Binder substitutions against mycobilin-producing heme oxygenase

The binder covers a surface of mycobilin-producing heme oxygenase made of helices, neighboring strands and loops, where nonpolar side chains lie beside charged ones. It is a 78-residue minibinder that meets this surface with its second and fourth helices. All structures and outcomes here are computed, and none comes from measurement.

Target sequence: MPVVKINAIEVPADAGPELEKRFAHRAHAVENSPGFLGFQLLRPVRGEDRYFVVTHWESDEAFQAWANGPAKEAHAGHRANPVATGASLLEFEVVLDVASTDQAG

Starting binder sequence: GKEEVEKEVEKMKKALIGKSEKEQFDIVMKLFDFIVDEGVKFSDVYEKVKKTFKELEKELGKRAKLWLYVLEFMSMFH

Predicted starting complex, target first:
């Protein structure tokens, strides 16, 4: 079942452009991971003050394999790093997925 | 290398105290940039970084956890 994983990051208002630049440079690090479906960085506009890093995966297992791969090396076989599996991670199953136009590019 | 990054982490620890939130963000991003430029895996310095921010909780309160989250998060895509 496809899943969506969201990391919410509190960022000072005037630090947003730097964060966006750094993620644009690094977005390709995950694009070749097995089961990866897509990545979005969401800038807060209203109603929410945090940036959201959204990843889409074919399954929870695909996400866990990616999250545990880098984190496993980070901890020499220990559990995944706290951000990938911690309290700031929001996890969803995709129960309805209706294709929309993507002309904006 | 790793030893140079660990020295930079200690330098960052001192630099964060008494700074505004924006200044702290910039300092933390500078550390991340240094780690990348040194070609060091975040995993190799993670325990030092985590310990340093845990020590900073007395000085920074909940912001110490915020900055650790920012570094961990940036490293997921490195």
């Amino acid at each position: 079942m496809p899943v969506v994983k969201i990391n919410a990051i509190e960022v000072p208002a005037d630090a947003g452009p730097e964060l966006e630049k750094r993620f644009a440079h690094r977005a390709h690090a995950v694009e070749n991971s097995p089961g990866f479906l897509g990545f979005q960085l969401l800038r807060p506009v209203r109603g929410e003050d945090r940036y959201f890093v959204v990843t889409h995966w074919e399954s929870d297992e695909a996400f866990q394999a990616w999250a545990n791969g880098p984190a496993k090396e980070a901890h020499a076989g220990h559990r995944a790093n706290p951000v990938a599996t911690g309290a700031s991670l929001l996890e969803f199953e995709v129960v309805l997925d209706v294709a929309s136009t993507d002309q904006a590019g | 290398g790793k030893e140079e990054v660990e020295k930079e982490v200690e330098k960052m620890k001192k630099a964060l105290i008494g700074k505004s939130e924006k200044e702290q963000f910039d300092i933390v991003m500078k550390l991340f940039d240094f780690i990348v430029d040194e070609g060091v895996k975040f995993s190799d310095v993670y325990e030092k970084v985590k310990k340093t921010f845990k020590e900073l909780e007395k000085e920074l309160g909940k912001r110490a956890k915020l900055w650790l989250y920012v570094l961990e998060f940036m490293s997921m895509f490195h």

Each design is made from, and compared with, the baseline, meaning the best design so far. The starting binder is the first baseline.

The F25→A variant, altered in helix 2, is predicted to be a worse binder than the baseline. The phenylalanine lies against target A15 and E18, whereas the alanine variant cannot be placed reliably on the target. Losing the ring probably removes support for helix 2, and F25 stays.

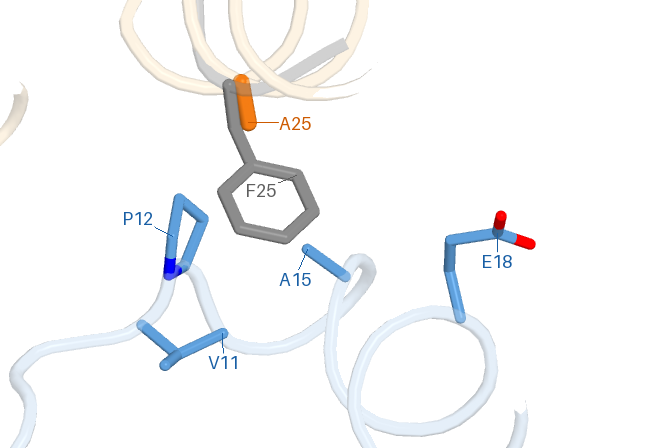
F25→A laid onto the earlier pose, with the old side chain in gray, the new one in orange and target V11, P12, A15 and E18 in blue. Dashes in these pictures mark polar contacts in a single prediction; the text follows the consensus of the predictions, so the two can differ.

When E21→N and M29→Q are modeled together in helix 2, the complex is about as stable as before. Binder position 21 trades contact with target P12 for contact with A15 and a hydrogen bond to D14, while Q29 hydrogen-bonds to target R22, where methionine rested. The binder shifts, its D26 forming a salt bridge with target R22 and its K22 leaving target D14 and A15. Gains and losses may cancel, and neither substitution is kept.

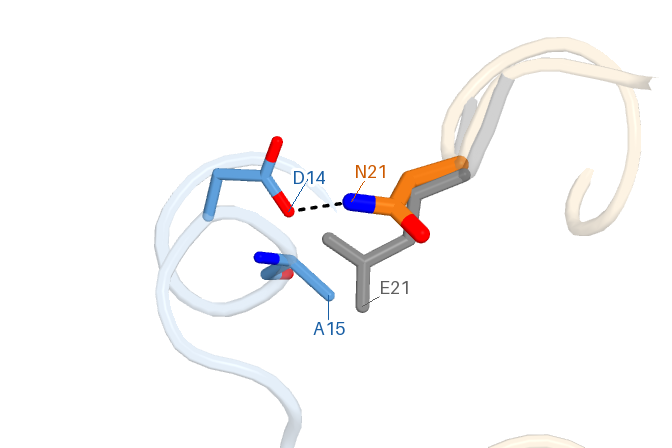
E21→N near target D14 and A15, with the old binder laid onto the new pose.

With M76→A in helix 4, predicted binding stays level. Alanine touches target W66 as methionine does, suggesting that the longer side chain adds little in this setting. The baseline is unchanged.

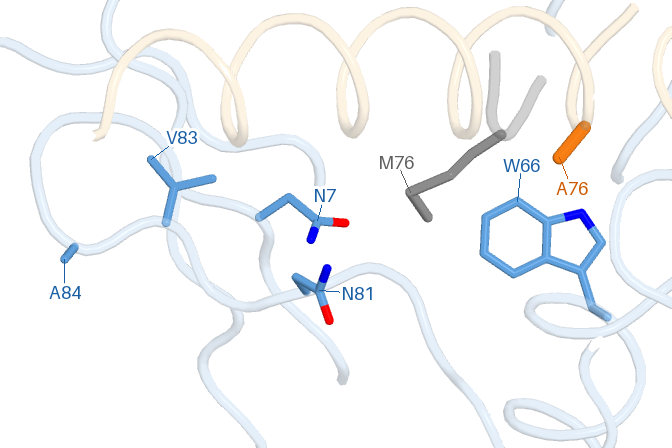
M76→A with target N7, W66, N81, V83 and A84.

Relative to the baseline, L66→D in helix 4 greatly raises predicted affinity. Both side chains lie against target E10, and aspartate brings a like charge close to it, which would normally be unfavorable. Elsewhere, binder Y69 reaches target S88 and binder F77 loses target V53. These contacts do not explain so large a gain. D66 is carried forward.

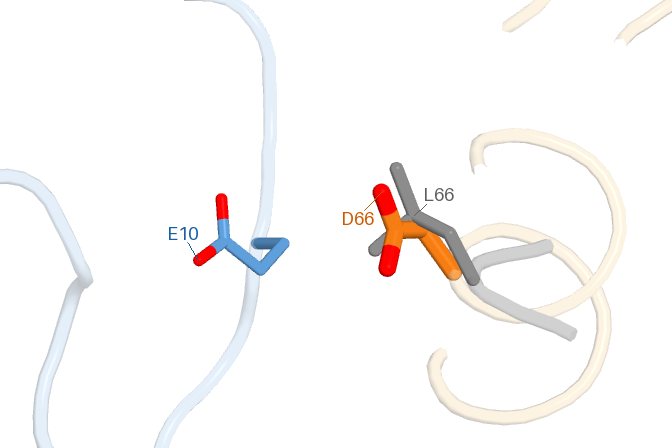
L66→D beside target E10.

The F73→L variant, also in helix 4, is a better binder than the baseline in the prediction. Leucine keeps the ring's target partners, N7, I9, F23, V53 and V83. Binder F77 regains target V53, and binder R63 gains a hydrogen bond to the backbone of target E10, although binder F25 loses target V11. A smaller side chain may let the helix settle more comfortably on this mostly nonpolar patch. L73 joins the baseline.

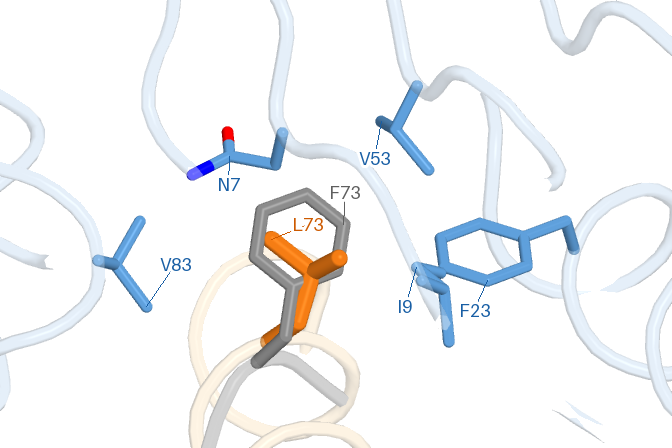
F73→L among target N7, I9, F23, V53 and V83.

Modeling F32→Y in helix 2 leaves the stability of the complex essentially unaffected. Either ring rests against target R26, and the added hydroxyl finds no evident partner. F32 is retained.

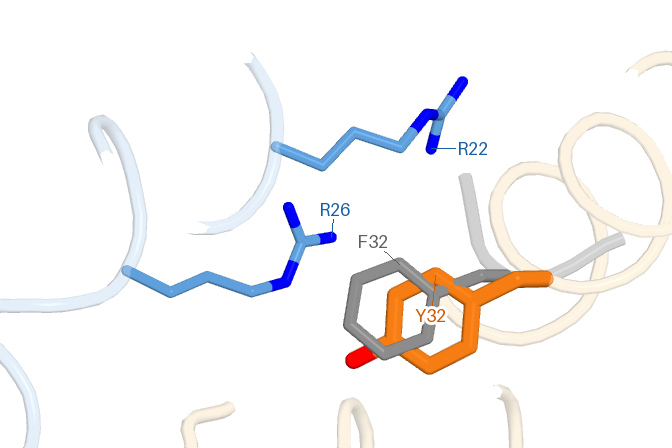
F32→Y with target R22 and R26.

With R63→E in helix 4, predicted binding falls sharply. Arginine donates a hydrogen bond to the backbone of target E10, while glutamate makes no lasting contact with the target. The charge reversal is probably also unwelcome near that acidic loop residue. R63 stays.

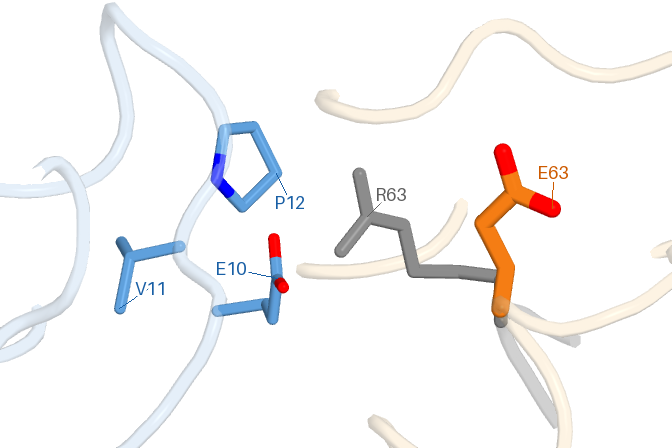
R63→E beside target E10, V11 and P12.

Together, W67→A in helix 4 and H78→E at the binder's tail lower predicted affinity. Alanine loses the tryptophan's contact with target P12, while position 78 only grazes target R26 and A29 in either form. The hydrogen bond from binder R63 also disappears. Aromatic rings stack well on proline, so position 67 is the likelier cause, but this pair cannot separate the effects. Both substitutions are dropped.

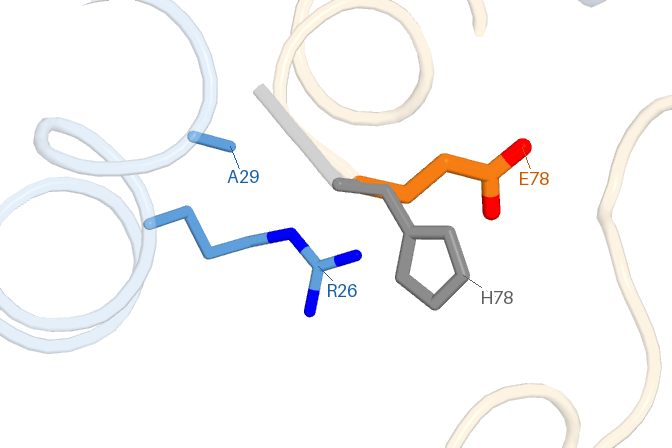
H78→E near target R26 and A29.

The M29→K variant, in helix 2, is predicted to be a far worse binder than the baseline. Methionine lies along target R22, and lysine would bring a positive charge beside that arginine. Repulsion is a plausible reason, though the variant's placement is too uncertain to read its contacts. M29 remains.

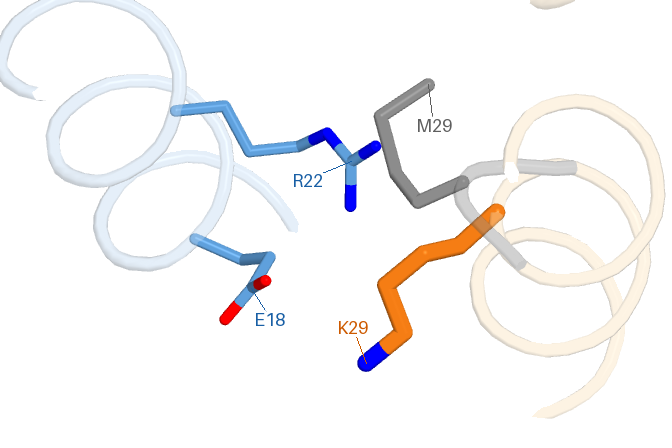
M29→K with target E18 and R22.

When F25→Y is modeled, the complex is neither clearly stabilized nor destabilized. Tyrosine keeps the ring against target A15 and E18, reaches V11, and hydrogen-bonds to E18 and the backbone of L19. The new bonds may only repay the cost of taking the hydroxyl out of water. The baseline keeps F25.

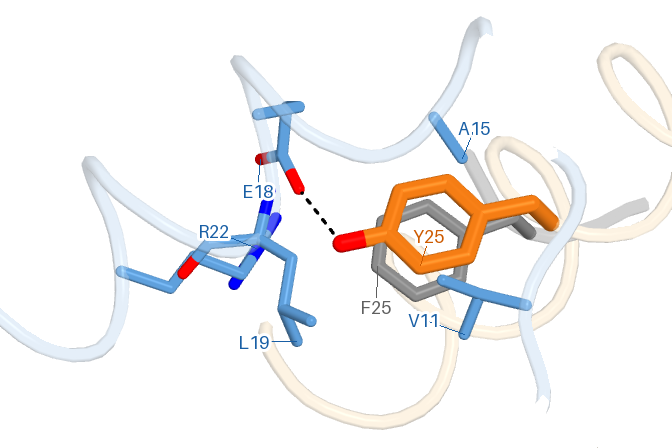
F25→Y among target V11, A15, E18, L19 and R22.

With W67→I in place, computed binding falls. Isoleucine does not maintain the contact with target P12, and binder R63 again loses its hydrogen bond. Nonpolar character alone seems insufficient here, perhaps because a short, branched side chain lacks the reach and flat face of a ring. The substitution is set aside.

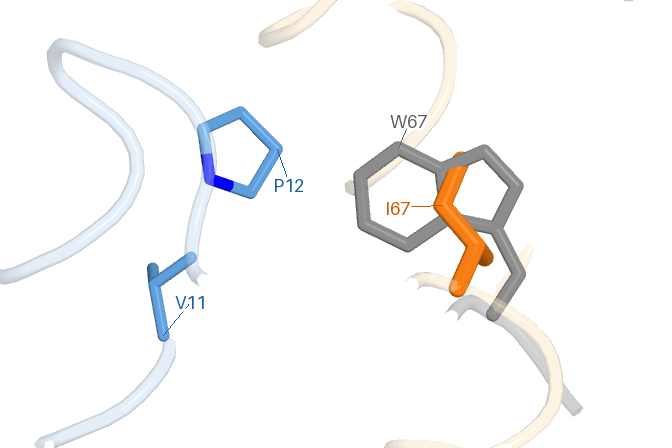
W67→I beside target V11 and P12.

Against the baseline, M76→G with F77→I, at the end of helix 4, greatly lowers predicted affinity. Methionine at this stage touches target W66, A67 and V83, whereas glycine hardly reaches W66. Isoleucine keeps target F23 and V30 and adds R26 and A27, but gives up the phenylalanine's contacts with F39, V53, T55 and W66. A poorly filled hydrophobic pocket and glycine's tendency to loosen helices could both contribute. Neither change is kept.

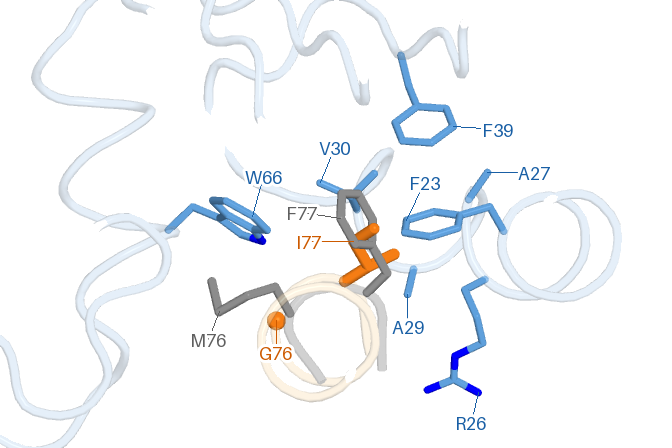
F77→I and M76→G with target F23, R26, A27, A29, V30, F39 and W66.

Made on the present baseline, the F25→A variant is expected to be a far worse binder. The ring spans target A15, E18 and L19, while alanine reaches only A15. Binder R63 and D66 also lose their contacts with target E10, which suggests that the ring helps seat the binder beyond its immediate neighborhood. F25 stays.

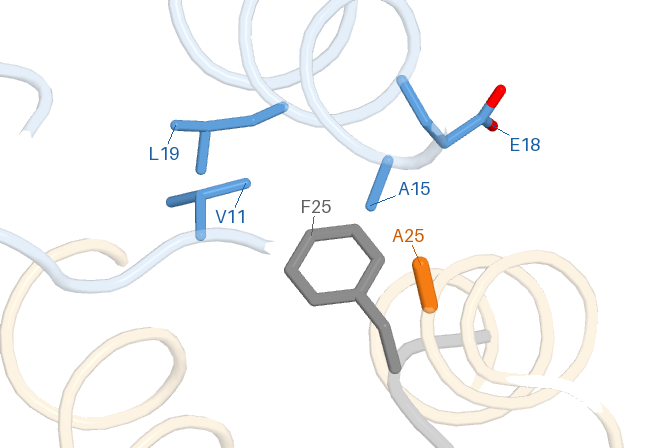
F25→A with target V11, A15, E18 and L19.

When M29→F and R63→Y are modeled together, the complex is strongly destabilized. Binder F29 stays against target R22 and adds a hydrogen bond involving the backbone. Tyrosine lies along target E10, V11 and P12 without the arginine's hydrogen bond. The binder shifts, and although its K62 gains a salt bridge to target E10, its L73 leaves target N7 and I9. Either substitution could be responsible, and both are discarded.

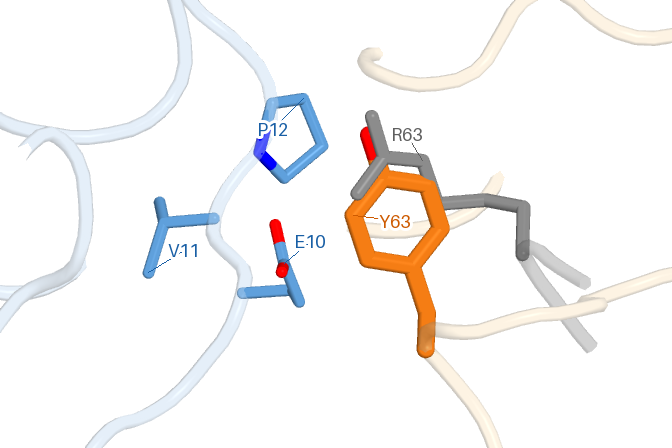
R63→Y beside target E10, V11 and P12.

With L71→F in helix 4, predicted binding holds steady. Neither side chain makes a persistent contact with the target, which probably explains why the extra bulk is tolerated. L71 is retained.

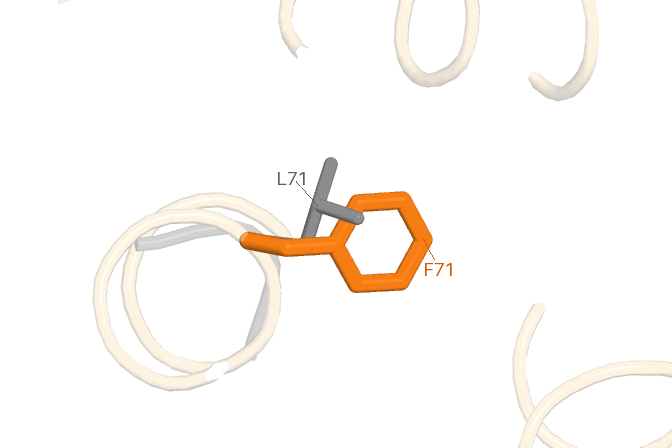
L71→F, with no target residue near enough to be drawn.

Compared with the baseline, D26→E in helix 2 plus E72→D in helix 4 lowers computed affinity. Binder position 26 loses a marginal contact with target E18, position 72 moves from target P82 to V83, and binder K22 leaves target A15. Both charges are preserved, so side-chain length or helix preference may matter, though neither substitution is isolated. The baseline stands.

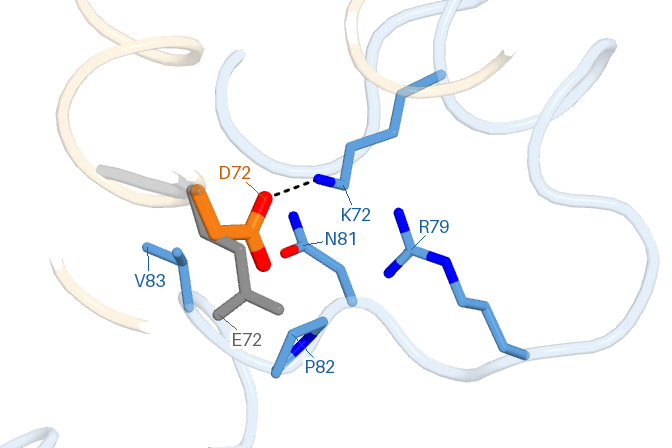
E72→D near target K72, R79, N81, P82 and V83.

The variant combining W67→Y and L73→V is predicted to be a better binder than the baseline. Tyrosine keeps a ring on target P12, and valine holds target N7, I9 and V53 while releasing F23 and V83. Binder F25 gains target V11 and P12, although binder R63 loses its hydrogen bond and binder D26 approaches the like charge of target E18. The smaller side chains may allow a closer fit, but the credit belongs to the pair. Both are carried forward.

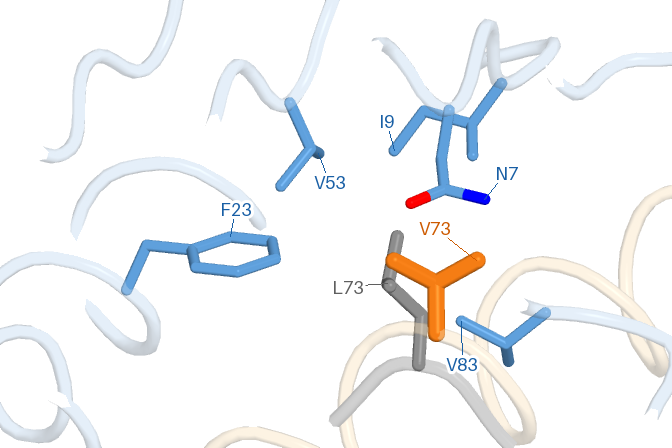
L73→V among target N7, I9, F23, V53 and V83.

Modeling M74→I in helix 4 leaves the complex about equally stable. Isoleucine keeps the methionine's contacts with target R22 and F23 but not L19, so that extra reach appears dispensable. M74 stays.

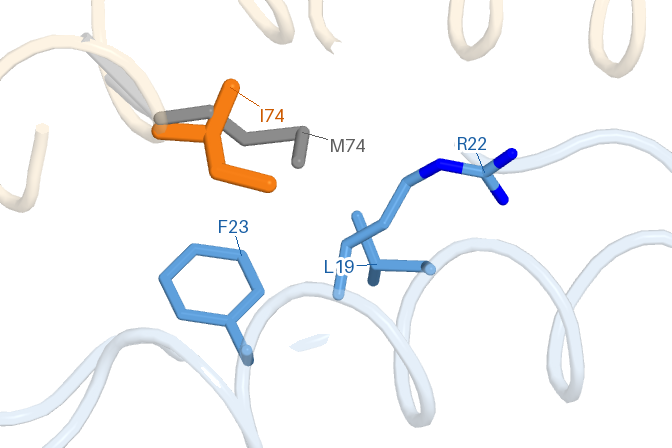
M74→I with target L19, R22 and F23.

With R63→F in place, predicted binding drops steeply. Arginine now rests on target P12, and phenylalanine spreads over E10, V11 and P12, so wider contact does not ensure a better result. This baseline already lacks the hydrogen bond to target E10, which points instead to the loss of positive charge near that residue and binder D66. That inference also fits the glutamate and tyrosine variants. R63 is kept.

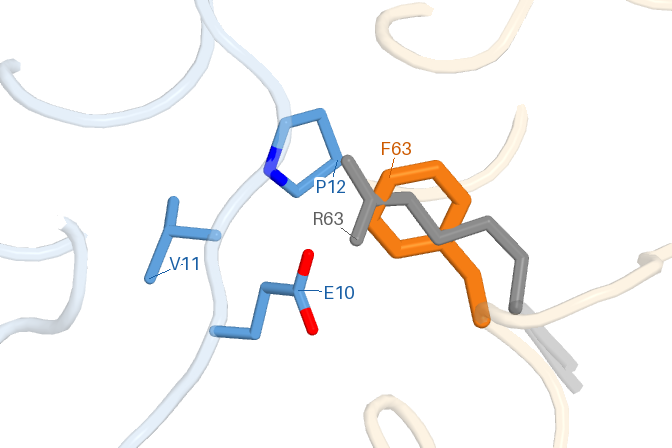
R63→F beside target E10, V11 and P12.

The best design overall carries L66→D, W67→Y and F73→V, the last by way of leucine, and is predicted to bind far better than the start, with a confidently modeled interface.

Final binder sequence: GKEEVEKEVEKMKKALIGKSEKEQFDIVMKLFDFIVDEGVKFSDVYEKVKKTFKELEKELGKRAKDYLYVLEVMSMFH

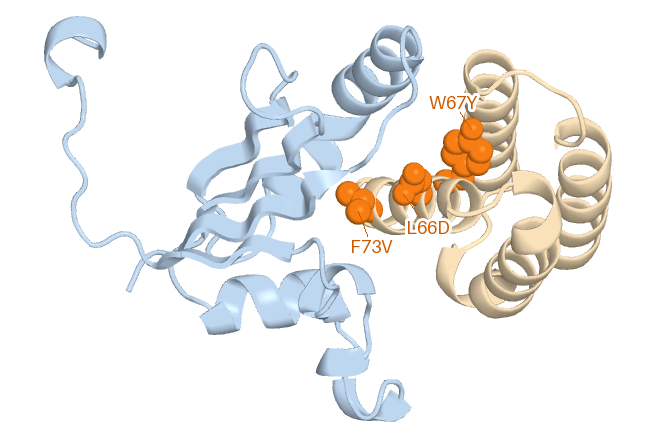
The final complex, with the target in pale blue, the binder in pale orange and the side chains that differ from the start as orange spheres.

The predictions favor a binder whose helix 4 lays nonpolar side chains into the target's hydrophobic patch. Binder F77 sits among target F23, V30, F39, V53, T55 and W66, with M74 and M76 alongside. Position 73 does well with an aliphatic residue smaller than phenylalanine: leucine, or valine when paired with Y67. Along the target loop from E10 to P12, the preferred binder residues are arginine at 63, an aromatic ring at 67, and aspartate over leucine at 66, for reasons the contacts leave open. On helix 2, the predictions favor phenylalanine or tyrosine at 25 and an uncharged, flexible residue such as methionine at 29, facing target R22.

The changes tried at binder positions 32, 71 and 74, and alanine at 76, make little predicted difference. The predictions argue against removing the ring at 25 or 67, placing lysine at 29 or replacing the arginine at 63, and against the paired substitutions M76→G with F77→I and D26→E with E72→D.